# Side-chain recognition between a minibinder and MraZ

The target was the transcriptional regulator MraZ from Acetobacteraceae: MGHFIGTHQNKLDAKGRVSVPASFRSVLKKMSHAGEGALVAPVILRPSIKYPCIEGWTELGFEALSAPLANYDQFSAEHDDFVMALFGDATPMETDKEGRILLPADLITYAGLTDMVAFIGNDKFFQIWEPAAGVRRLAEARERVNAAKLTLRAGGAA

The starting design was a helical minibinder of 66 residues: MSVEERLDALAARELAEVDVPFHREKIRENLELARRPVRAVEASGSPEAPERAEQLLDVFATLLSG

Predicted structure:
Amino acid sequence: MGHFIGTHQNKLDAKGRVSVPASFRSVLKKMSHAGEGALVAPVILRPSIKYPCIEGWTELGFEALSAPLANYDQFSAEHDDFVMALFGDATPMETDKEGRILLPADLITYAGLTDMVAFIGNDKFFQIWEPAAGVRRLAEARERVNAAKLTLRAGGAA
Amino acid sequence: MSVEERLDALAARELAEVDVPFHREKIRENLELARRPVRAVEASGSPEAPERAEQLLDVFATLLSG
């Protein structure tokens, strides 16, 4: 199955375009209706709720996330509001034939991007970060994992 | 524990770890948007309510997992 793995840095040009890493494009194509043979890779971009970064989702992954919320008439008003609020700021697009995407200006501002971006794999989706912020997030995640291991060992003595 | 209570607990855990005011506000906004349909589903008495509430919680949890 397709997974986003690793960290890659690329330039963001003056028009807001950035090359998507080749391995991420492969996953995007694999997890799309058009499939692995597609010339372009569909992607859904949205702002992260928790972090100053952009999330990139596969077409099929985003459908799997939203599909359980559809087709349930008895709760449609509340579900419509929920779906609209969560997914209304999502932007579907596709890479060009050169493998680049055009980042919406709102998302560039949201993530604080200037001339470079870091693509960070997060299994089911990827993130686009300002590079220094991305490095800090990875370091924080490692520190929390290490703290959890220390807490687990200490708690296990009890 | 009801799904609504689990939703609140998940949001509280994330708020304990996020310091930036803008993102804390985003978490609270998304919590409330998820709470309304979860509450309505659990109050409905529908045989489908437990599964539907879990689906709503799963979506919320996934969007906070980044």
């Amino acid at each position: 199955m397709g997974h986003f793995i690793g960290t890659h840095q690329n330039k963001l040009d003056a028009k807001g375009r950035v090359s998507v890493p080749a391995s991420f494009r492969s996953v995007l194509k694999k997890m799309s209706h058009a499939g692995e043979g597609a010339l372009v890779a569909p992607v859904i971009l949205r702002p992260s709720i928790k972090y100053p970064c952009i999330e990139g989702w596969t077409e099929l992954g985003f459908e799997a996330l939203s599909a359980p919320l559809a087709n349930y008439d008895q709760f449609s008003a509340e579900h419509d509001d929920f779906v609209m609020a969560l997914f209304g700021d999502a932007t579907p697009m596709e890479t060009d034939k050169e493998g680049r995407i055009l980042l919406p200006a709102d998302l560039i501002t949201y993530a604080g991007l200037t001339d470079m971006v870091a693509f960070i794999g997060n299994d089911k989706f990827f993130q686009i970060w300002e590079p220094a912020a991305g490095v800090r997030r990875l370091a924080e995640a490692r520190e929390r994992v290490n703290a959890a291991k220390l807490t687990l060992r200490a708690g296990g003595a009890a | 524990m009801s799904v609504e209570e689990r939703l609140d607990a998940l949001a509280a855990r994330e708020l304990a770890e996020v310091d930036v005011p803008f993102h804390r506000e985003k978490i609270r906004e998304n919590l409330e948007l998820a709470r309304r349909p979860v509450r309505a589903v659990e109050a409905s008495g529908s045989p489908e309510a437990p599964e539907r509430a879990e689906q709503l919680l799963d979506v919320f949890a996934t969007l906070l997992s980044g």

The site on MraZ combined loops with a largely nonpolar helical surface. The target loop bearing Ile49, Lys50 and Tyr51 met binder residues Glu14, His23 and Leu64. The binder's second and third helices lay against target Leu65, Leu69, Phe82 and Leu86, and reached toward another target loop around Tyr72.

All structures and outcomes described here were computed, and none was measured in an experiment. Each trial was compared with its parent, the best design up to that point.

## Trial 1: Leu63→Arg

Leu63→Arg was predicted to be harmful. In the parent, this third-helix leucine rested against target Leu86. The variant could not be placed reliably on the target, so its contacts were unknown, but a charged group was probably a poor partner for that hydrocarbon side chain.

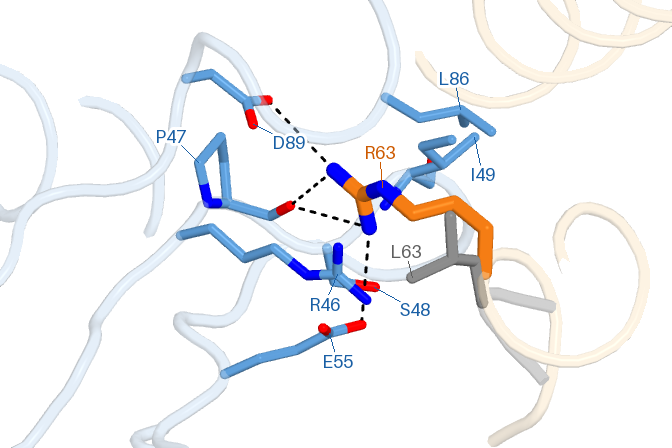
Leu63→Arg, with the old side chain in gray, the new one in orange and target residues, including Arg46, Ile49 and Leu86, in blue. Throughout, dashed lines are the polar contacts of just the one model drawn; the description keeps to bonds found in a majority of the models.

## Trial 2: Ser44→Gln

The Ser44→Gln variant was expected to be a weaker binder. The small serine on the second helix had touched target Phe75. Glutamine may have been too long for that space, although no dependable binding arrangement emerged to support the idea.

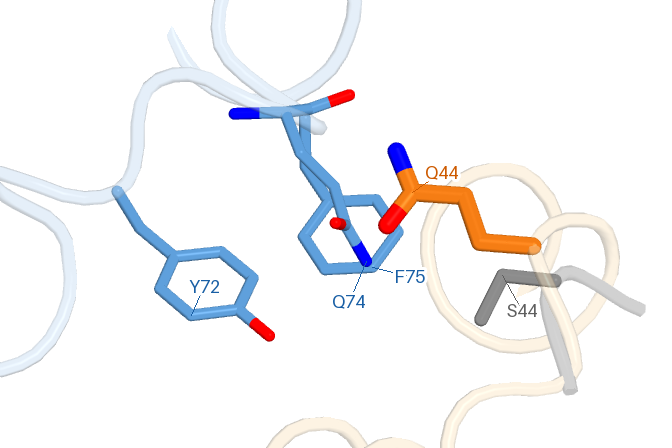
Ser44→Gln, overlaid on the parent's pose, near target Tyr72, Gln74 and Phe75.

## Trial 3: His23→Trp, Val59→Tyr and Thr62→Met

Together, His23→Trp, Val59→Tyr and Thr62→Met were predicted to be harmful. His23 had hydrogen-bonded to the backbone of target Ile49 while nestling among Lys50, Tyr51, Pro52 and Tyr110. Val59 had touched target Leu69 and Phe82, and Thr62 target Leu65. Every replacement added bulk, which suggested crowding, but the variant's placement was uncertain and no single edit could be blamed.

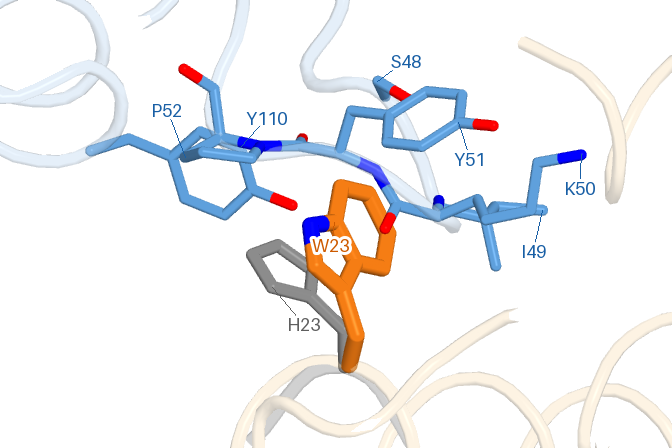
His23→Trp, superimposed on the parent's pose, with target Ile49, Lys50, Tyr51 and Tyr110.

## Trial 4: Gln55→Leu

Gln55→Leu was predicted to be harmless but offered no clear gain, and it was not kept. Glutamine had touched target Pro68, and leucine also reached Leu69 and Tyr72. Elsewhere, binder Leu33 lost target Ala85, and binder Pro37 traded target Phe82 for His79, so gains and losses may have cancelled.

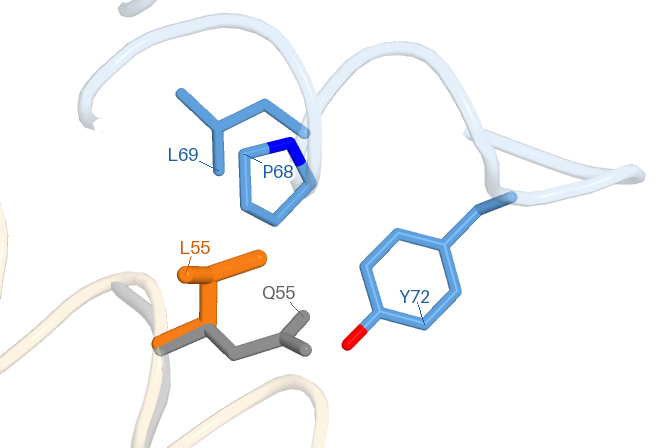
Gln55→Leu beside target Pro68, Leu69 and Tyr72.

## Trial 5: Glu14→Ile and Glu48→Asp

With Glu14→Ile and Glu48→Asp, the design was expected to be a weaker binder. Glu14, on the first helix, had formed a salt bridge with target Lys50, whereas Glu48 had no consistent partner. Isoleucine's lack of charge offered a plausible explanation, but the edits were not separated and the modelled complex was unreliable.

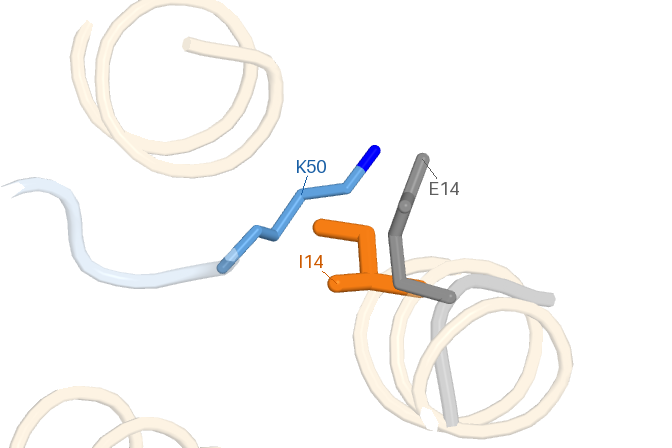
Glu14→Ile next to target Lys50.

## Trial 6: Leu56→Glu

The prediction for Leu56→Glu was that it would be harmful. This third-helix leucine had lain against target Phe82. The variant had no trustworthy placement, but a carboxylate there would probably have given up water without finding a compensating charge on the ring.

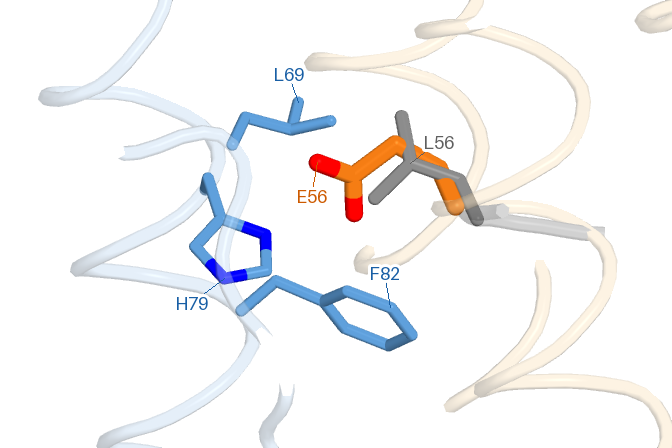
Leu56→Glu with target Leu69, His79 and Phe82.

## Trial 7: Phe22→Met and His23→Tyr

Phe22→Met with His23→Tyr was expected to give a weaker binder. Both original residues had touched target Tyr110, and His23 had also held the Ile49 loop. The new contacts could not be established. As with tryptophan, a larger ring at position 23 may have fitted poorly, though losing Phe22 could equally have mattered.

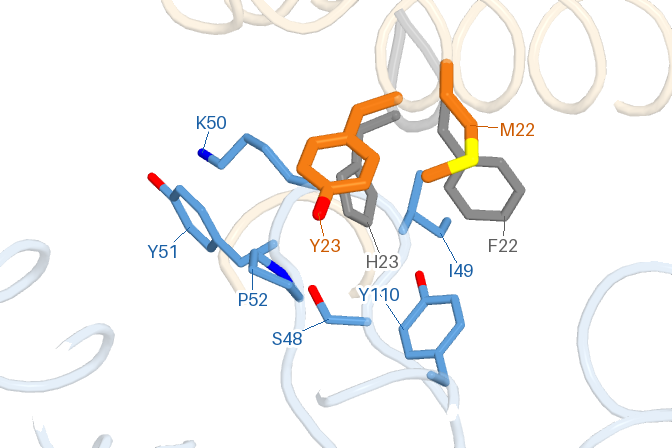
His23→Tyr and Phe22→Met, laid over the parent's pose, near target Ile49, Tyr51 and Tyr110.

## Trial 8: Arg52→Val

Arg52→Val was predicted to be helpful, and the variant became the parent. Arginine on the third helix had touched target Tyr72; valine kept that contact and added Leu69 and Phe75. A compact, uncharged side chain appeared to suit these aliphatic and aromatic neighbours. Among other shifts, binder Glu48 gained a hydrogen bond to target Gln74 and binder Leu33 reached target Leu86, while binder Ala34 lost target Phe82.

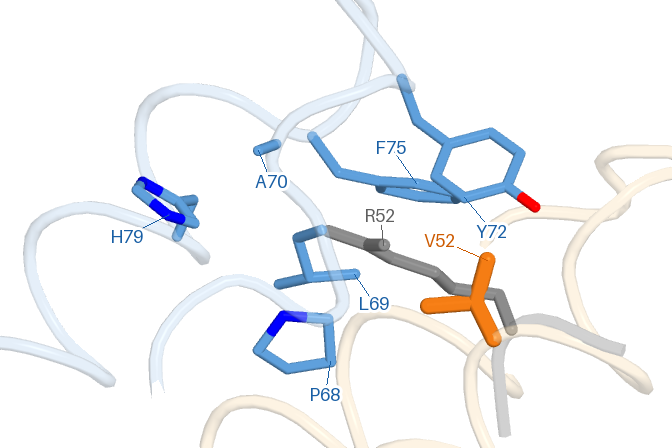
Arg52→Val among target Leu69, Tyr72 and Phe75.

## Trial 9: Gln55→Phe, Leu64→Phe and Gly66→Asn

The combination of Gln55→Phe, Leu64→Phe and Gly66→Asn was predicted to be harmful. Phe55 settled against target Leu65 and Pro68, and Asn66 against target Tyr51, where their predecessors had made only glancing contacts. Position 64 still touched target Ile49 but lost its backbone hydrogen bond to Lys50. That loss, with reduced packing by binder Asn30 and Val59, may have outweighed the gains.

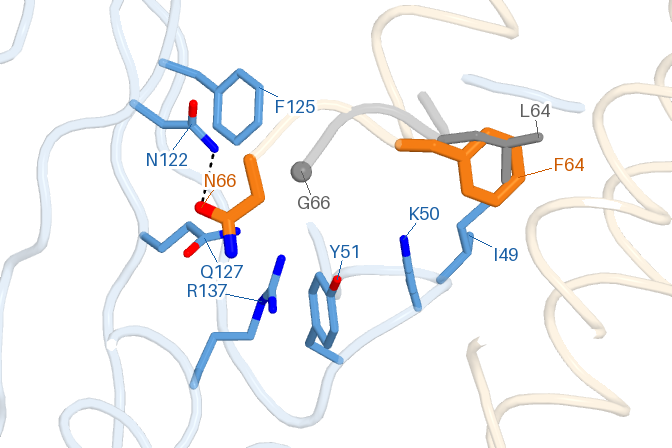
Gly66→Asn and Leu64→Phe near target Ile49, Lys50 and Tyr51.

## Trial 10: Ala34→Phe, Pro37→Glu and Ala40→Arg

The variant carrying Ala34→Phe, Pro37→Glu and Ala40→Arg was expected to be a much stronger binder, and all three edits were carried forward. They occupied successive turns of the second helix. Ala34 had only grazed target Leu86, whereas Phe34 covered Phe82 and Leu86. Glu37 retained proline's contact with target Phe82 and added hydrogen bonds to Tyr72 and His79. Arg40 kept alanine's contact with target Glu78, reached His79 and hydrogen-bonded to Ser76.

This helix face seemed to match the target better, offering a ring to the nonpolar patch and polar groups to its rim. Removing proline may also have steadied the helix. The individual contributions remained unresolved.

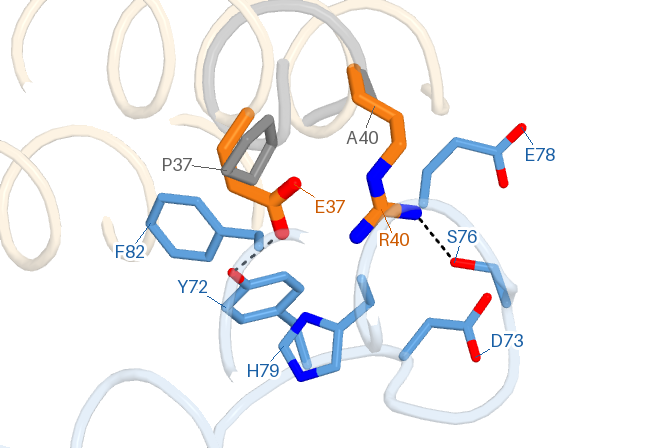
Pro37→Glu and Ala40→Arg with target Tyr72, Ser76, Glu78, His79 and Phe82.

## Trial 11: Leu10→Ile and Val59→Met

Leu10→Ile and Val59→Met were jointly predicted to be helpful, and both passed into the new parent. Position 10 had no lasting target contact in either form. Val59 had touched target Pro68, while the longer, flexible methionine spread across target Leu65, Ser66, Pro68 and Leu69. This broader packing was a plausible source of the gain, although an effect of Ile10 within the binder could not be excluded.

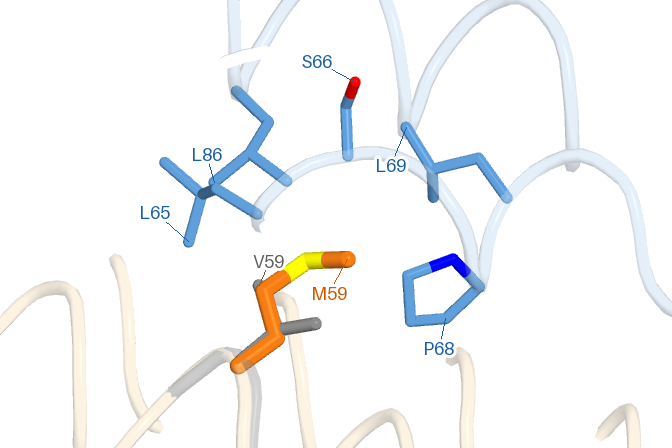
Val59→Met beside target Leu65, Ser66, Pro68 and Leu69.

## Trial 12: Lys26→Val

Lys26→Val was expected to produce a weaker binder. Both side chains touched target Ile49 from the second helix, so the local contacts did not explain the result. Farther along that helix, Leu33 lost its contact with target Leu86, possibly reflecting a small shift in fit.

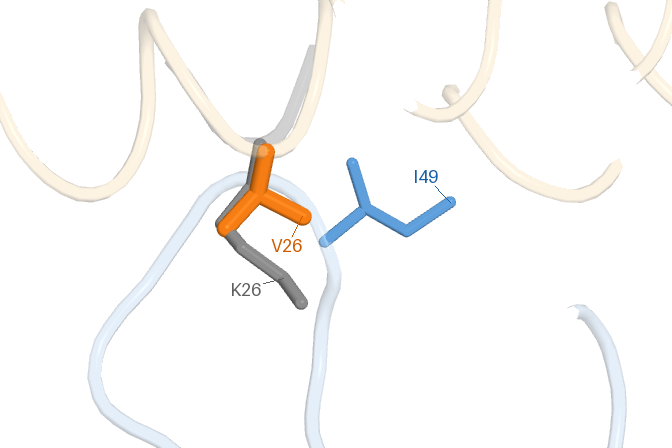
Lys26→Val next to target Ile49.

## Trial 13: Leu33→Phe and Gly66→Gln

Pairing Leu33→Phe with Gly66→Gln was predicted to be very harmful. Phe33 retained target Phe82 and Ala85 but lost Leu86. The terminal glycine had made backbone hydrogen bonds to target Asn122 and Arg137; glutamine bonded instead to target Ser48 and Glu55. Binder Glu37 and Val41 also stopped packing against target Tyr72, and binder Arg40 lost its bond to target Ser76. Either larger side chain may have unsettled the second helix's fit.

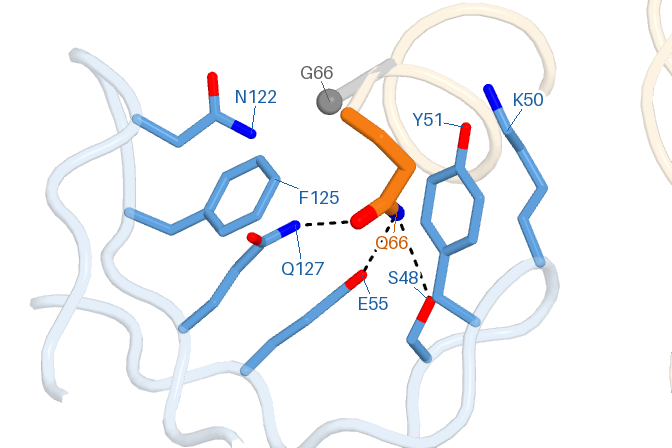
Gly66→Gln among target Ser48, Lys50, Tyr51, Glu55 and Asn122.

## Trial 14: Asn30→His, Phe34→Ala and Met59→Val

After Asn30→His, Phe34→Ala and Met59→Val, the design was expected to be a weaker binder. Position 30 touched target Ile49 as before. Ala34 merely brushed target Phe82 and no longer covered Leu86, and Val59 kept only target Pro68. These returns to the starting residues supported a role for larger nonpolar side chains at positions 34 and 59, without isolating either.

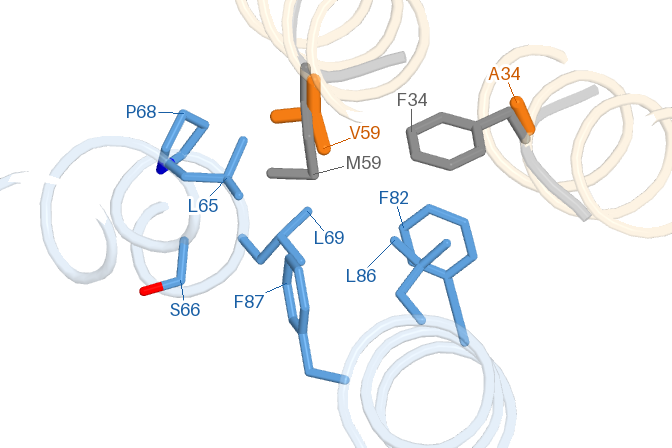
Met59→Val and Phe34→Ala with target Leu65, Pro68, Leu69, Phe82 and Leu86.

## Trial 15: Glu37→Arg and Leu63→Gln

Glu37→Arg together with Leu63→Gln was predicted to be strongly harmful. Glu37 had both hydrogen-bonded to and leaned on target Tyr72. Arginine bonded to that residue's backbone and to target His79, but lost the packing against Tyr72. Gln63 gave up target Leu86 and hydrogen-bonded to Arg46, while binder His23, Asn30 and Leu33 each lost packing. New hydrogen bonds apparently did not repay the loss of close fit.

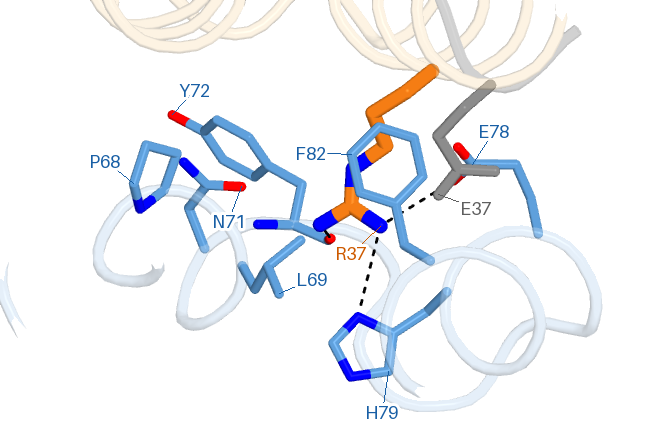
Glu37→Arg near target Tyr72, Glu78, His79 and Phe82.

## Trial 16: Phe22→Tyr, Arg40→Thr and Leu63→Asp

Phe22→Tyr, Arg40→Thr and Leu63→Asp gave a design expected to be a much weaker binder. Tyr22 preserved the contact with target Tyr110. The short Thr40 scarcely reached target Ser76 and Glu78, which arginine had engaged. Asp63 formed a salt bridge with target Arg46 but left Leu65 and Leu86. As with arginine and glutamine there, the result was consistent with a nonpolar preference at position 63, though the accompanying edits may have contributed.

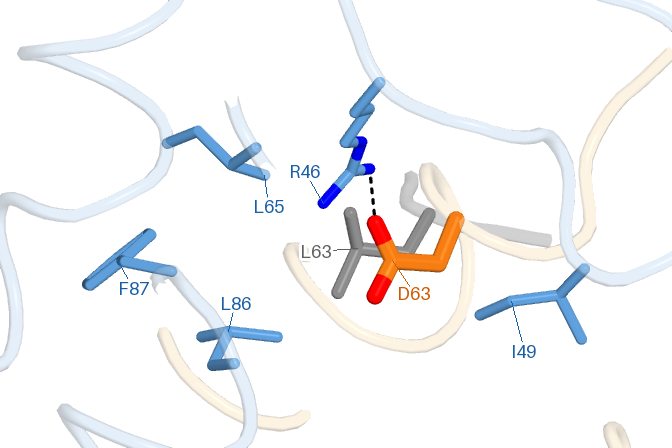
Leu63→Asp with target Arg46, Ile49, Leu65 and Leu86.

## Trial 17: Glu37→Trp and Glu48→Ser

The edits Glu37→Trp and Glu48→Ser were predicted to be very harmful. Tryptophan lay against target Tyr72, Glu78 and Phe82 but lacked glutamate's hydrogen bond to Tyr72. Binder Arg40 lost its bond to target Ser76, and binder Leu56 lost target Phe82. Position 48 hardly met the target before or after, so disruption by the bulky indole seemed the likelier, though unproven, cause.

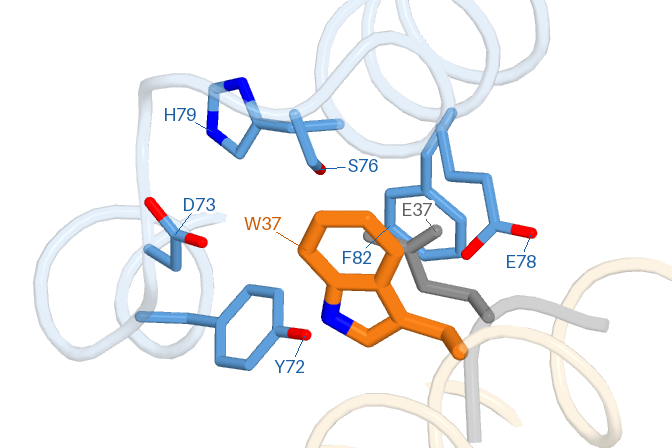
Glu37→Trp beside target Tyr72, Ser76, Glu78 and Phe82.

## Trial 18: Val18→Trp and Leu64→Gln

With Val18→Trp and Leu64→Gln, the variant was expected to be a far weaker binder. Val18, in a binder loop, had touched target Lys50, and tryptophan extended to Tyr51 and Arg144 as well. Gln64 stayed against target Ile49 but lost the backbone hydrogen bond to Lys50, as Phe64 had. Binder His23 also lost its bond to the backbone of target Ile49. The added contact area may have cost the geometry needed to hold this loop.

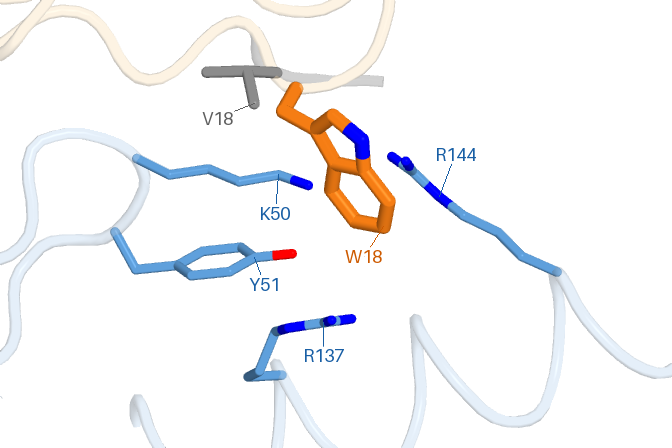
Val18→Trp near target Lys50, Tyr51, Arg137 and Arg144.

## The final design

The best design overall came from trial 11: MSVEERLDAIAARELAEVDVPFHREKIRENLELFRREVRRVEASGSPEAPEVAEQLLDMFATLLSG

It carried Leu10→Ile, Ala34→Phe, Pro37→Glu, Ala40→Arg, Arg52→Val and Val59→Met. Its interface was modelled with confidence, and it was expected to be a much stronger binder than the starting design.

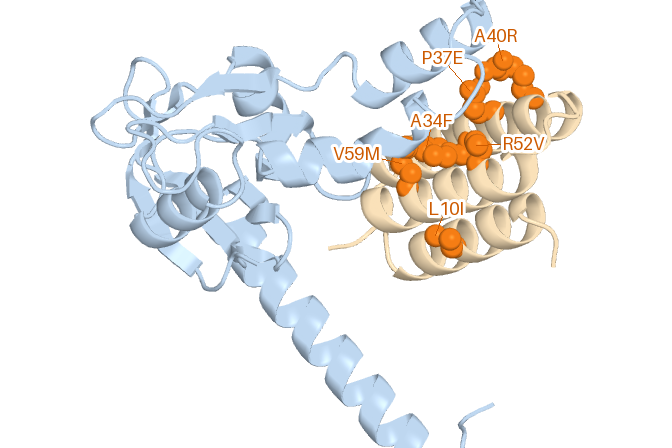
The final complex, with the target in pale blue, the binder in pale orange and side chains that differ from the start as orange spheres.

## What MraZ asked of a binder

The predictions favored nonpolar cover for target Leu65, Pro68, Leu69, Phe82 and Leu86, supplied by binder Leu33, Phe34, Leu56, Met59 and Leu63. Beside this patch they favored a compact valine at binder position 52 and hydrogen-bonding side chains at 37 and 40, with glutamate facing target Tyr72 and arginine facing target Ser76. The support for Phe34, Glu37, Arg40 and Met59 came from combined edits.

Around target Ile49 and Lys50, the favored designs retained the binder's Glu14 salt bridge, its snug His23, Lys26 and the backbone hydrogen bond from Leu64. They also kept small residues at binder positions 44 and 66.

The predictions argued against charge at binder positions 56 and 63 and, less directly, against larger rings at 23 or arginine and tryptophan at 37. Extra contacts alone were a poor guide, since several variants gained packing, a hydrogen bond or a salt bridge while giving up existing interactions, and were predicted to bind more weakly.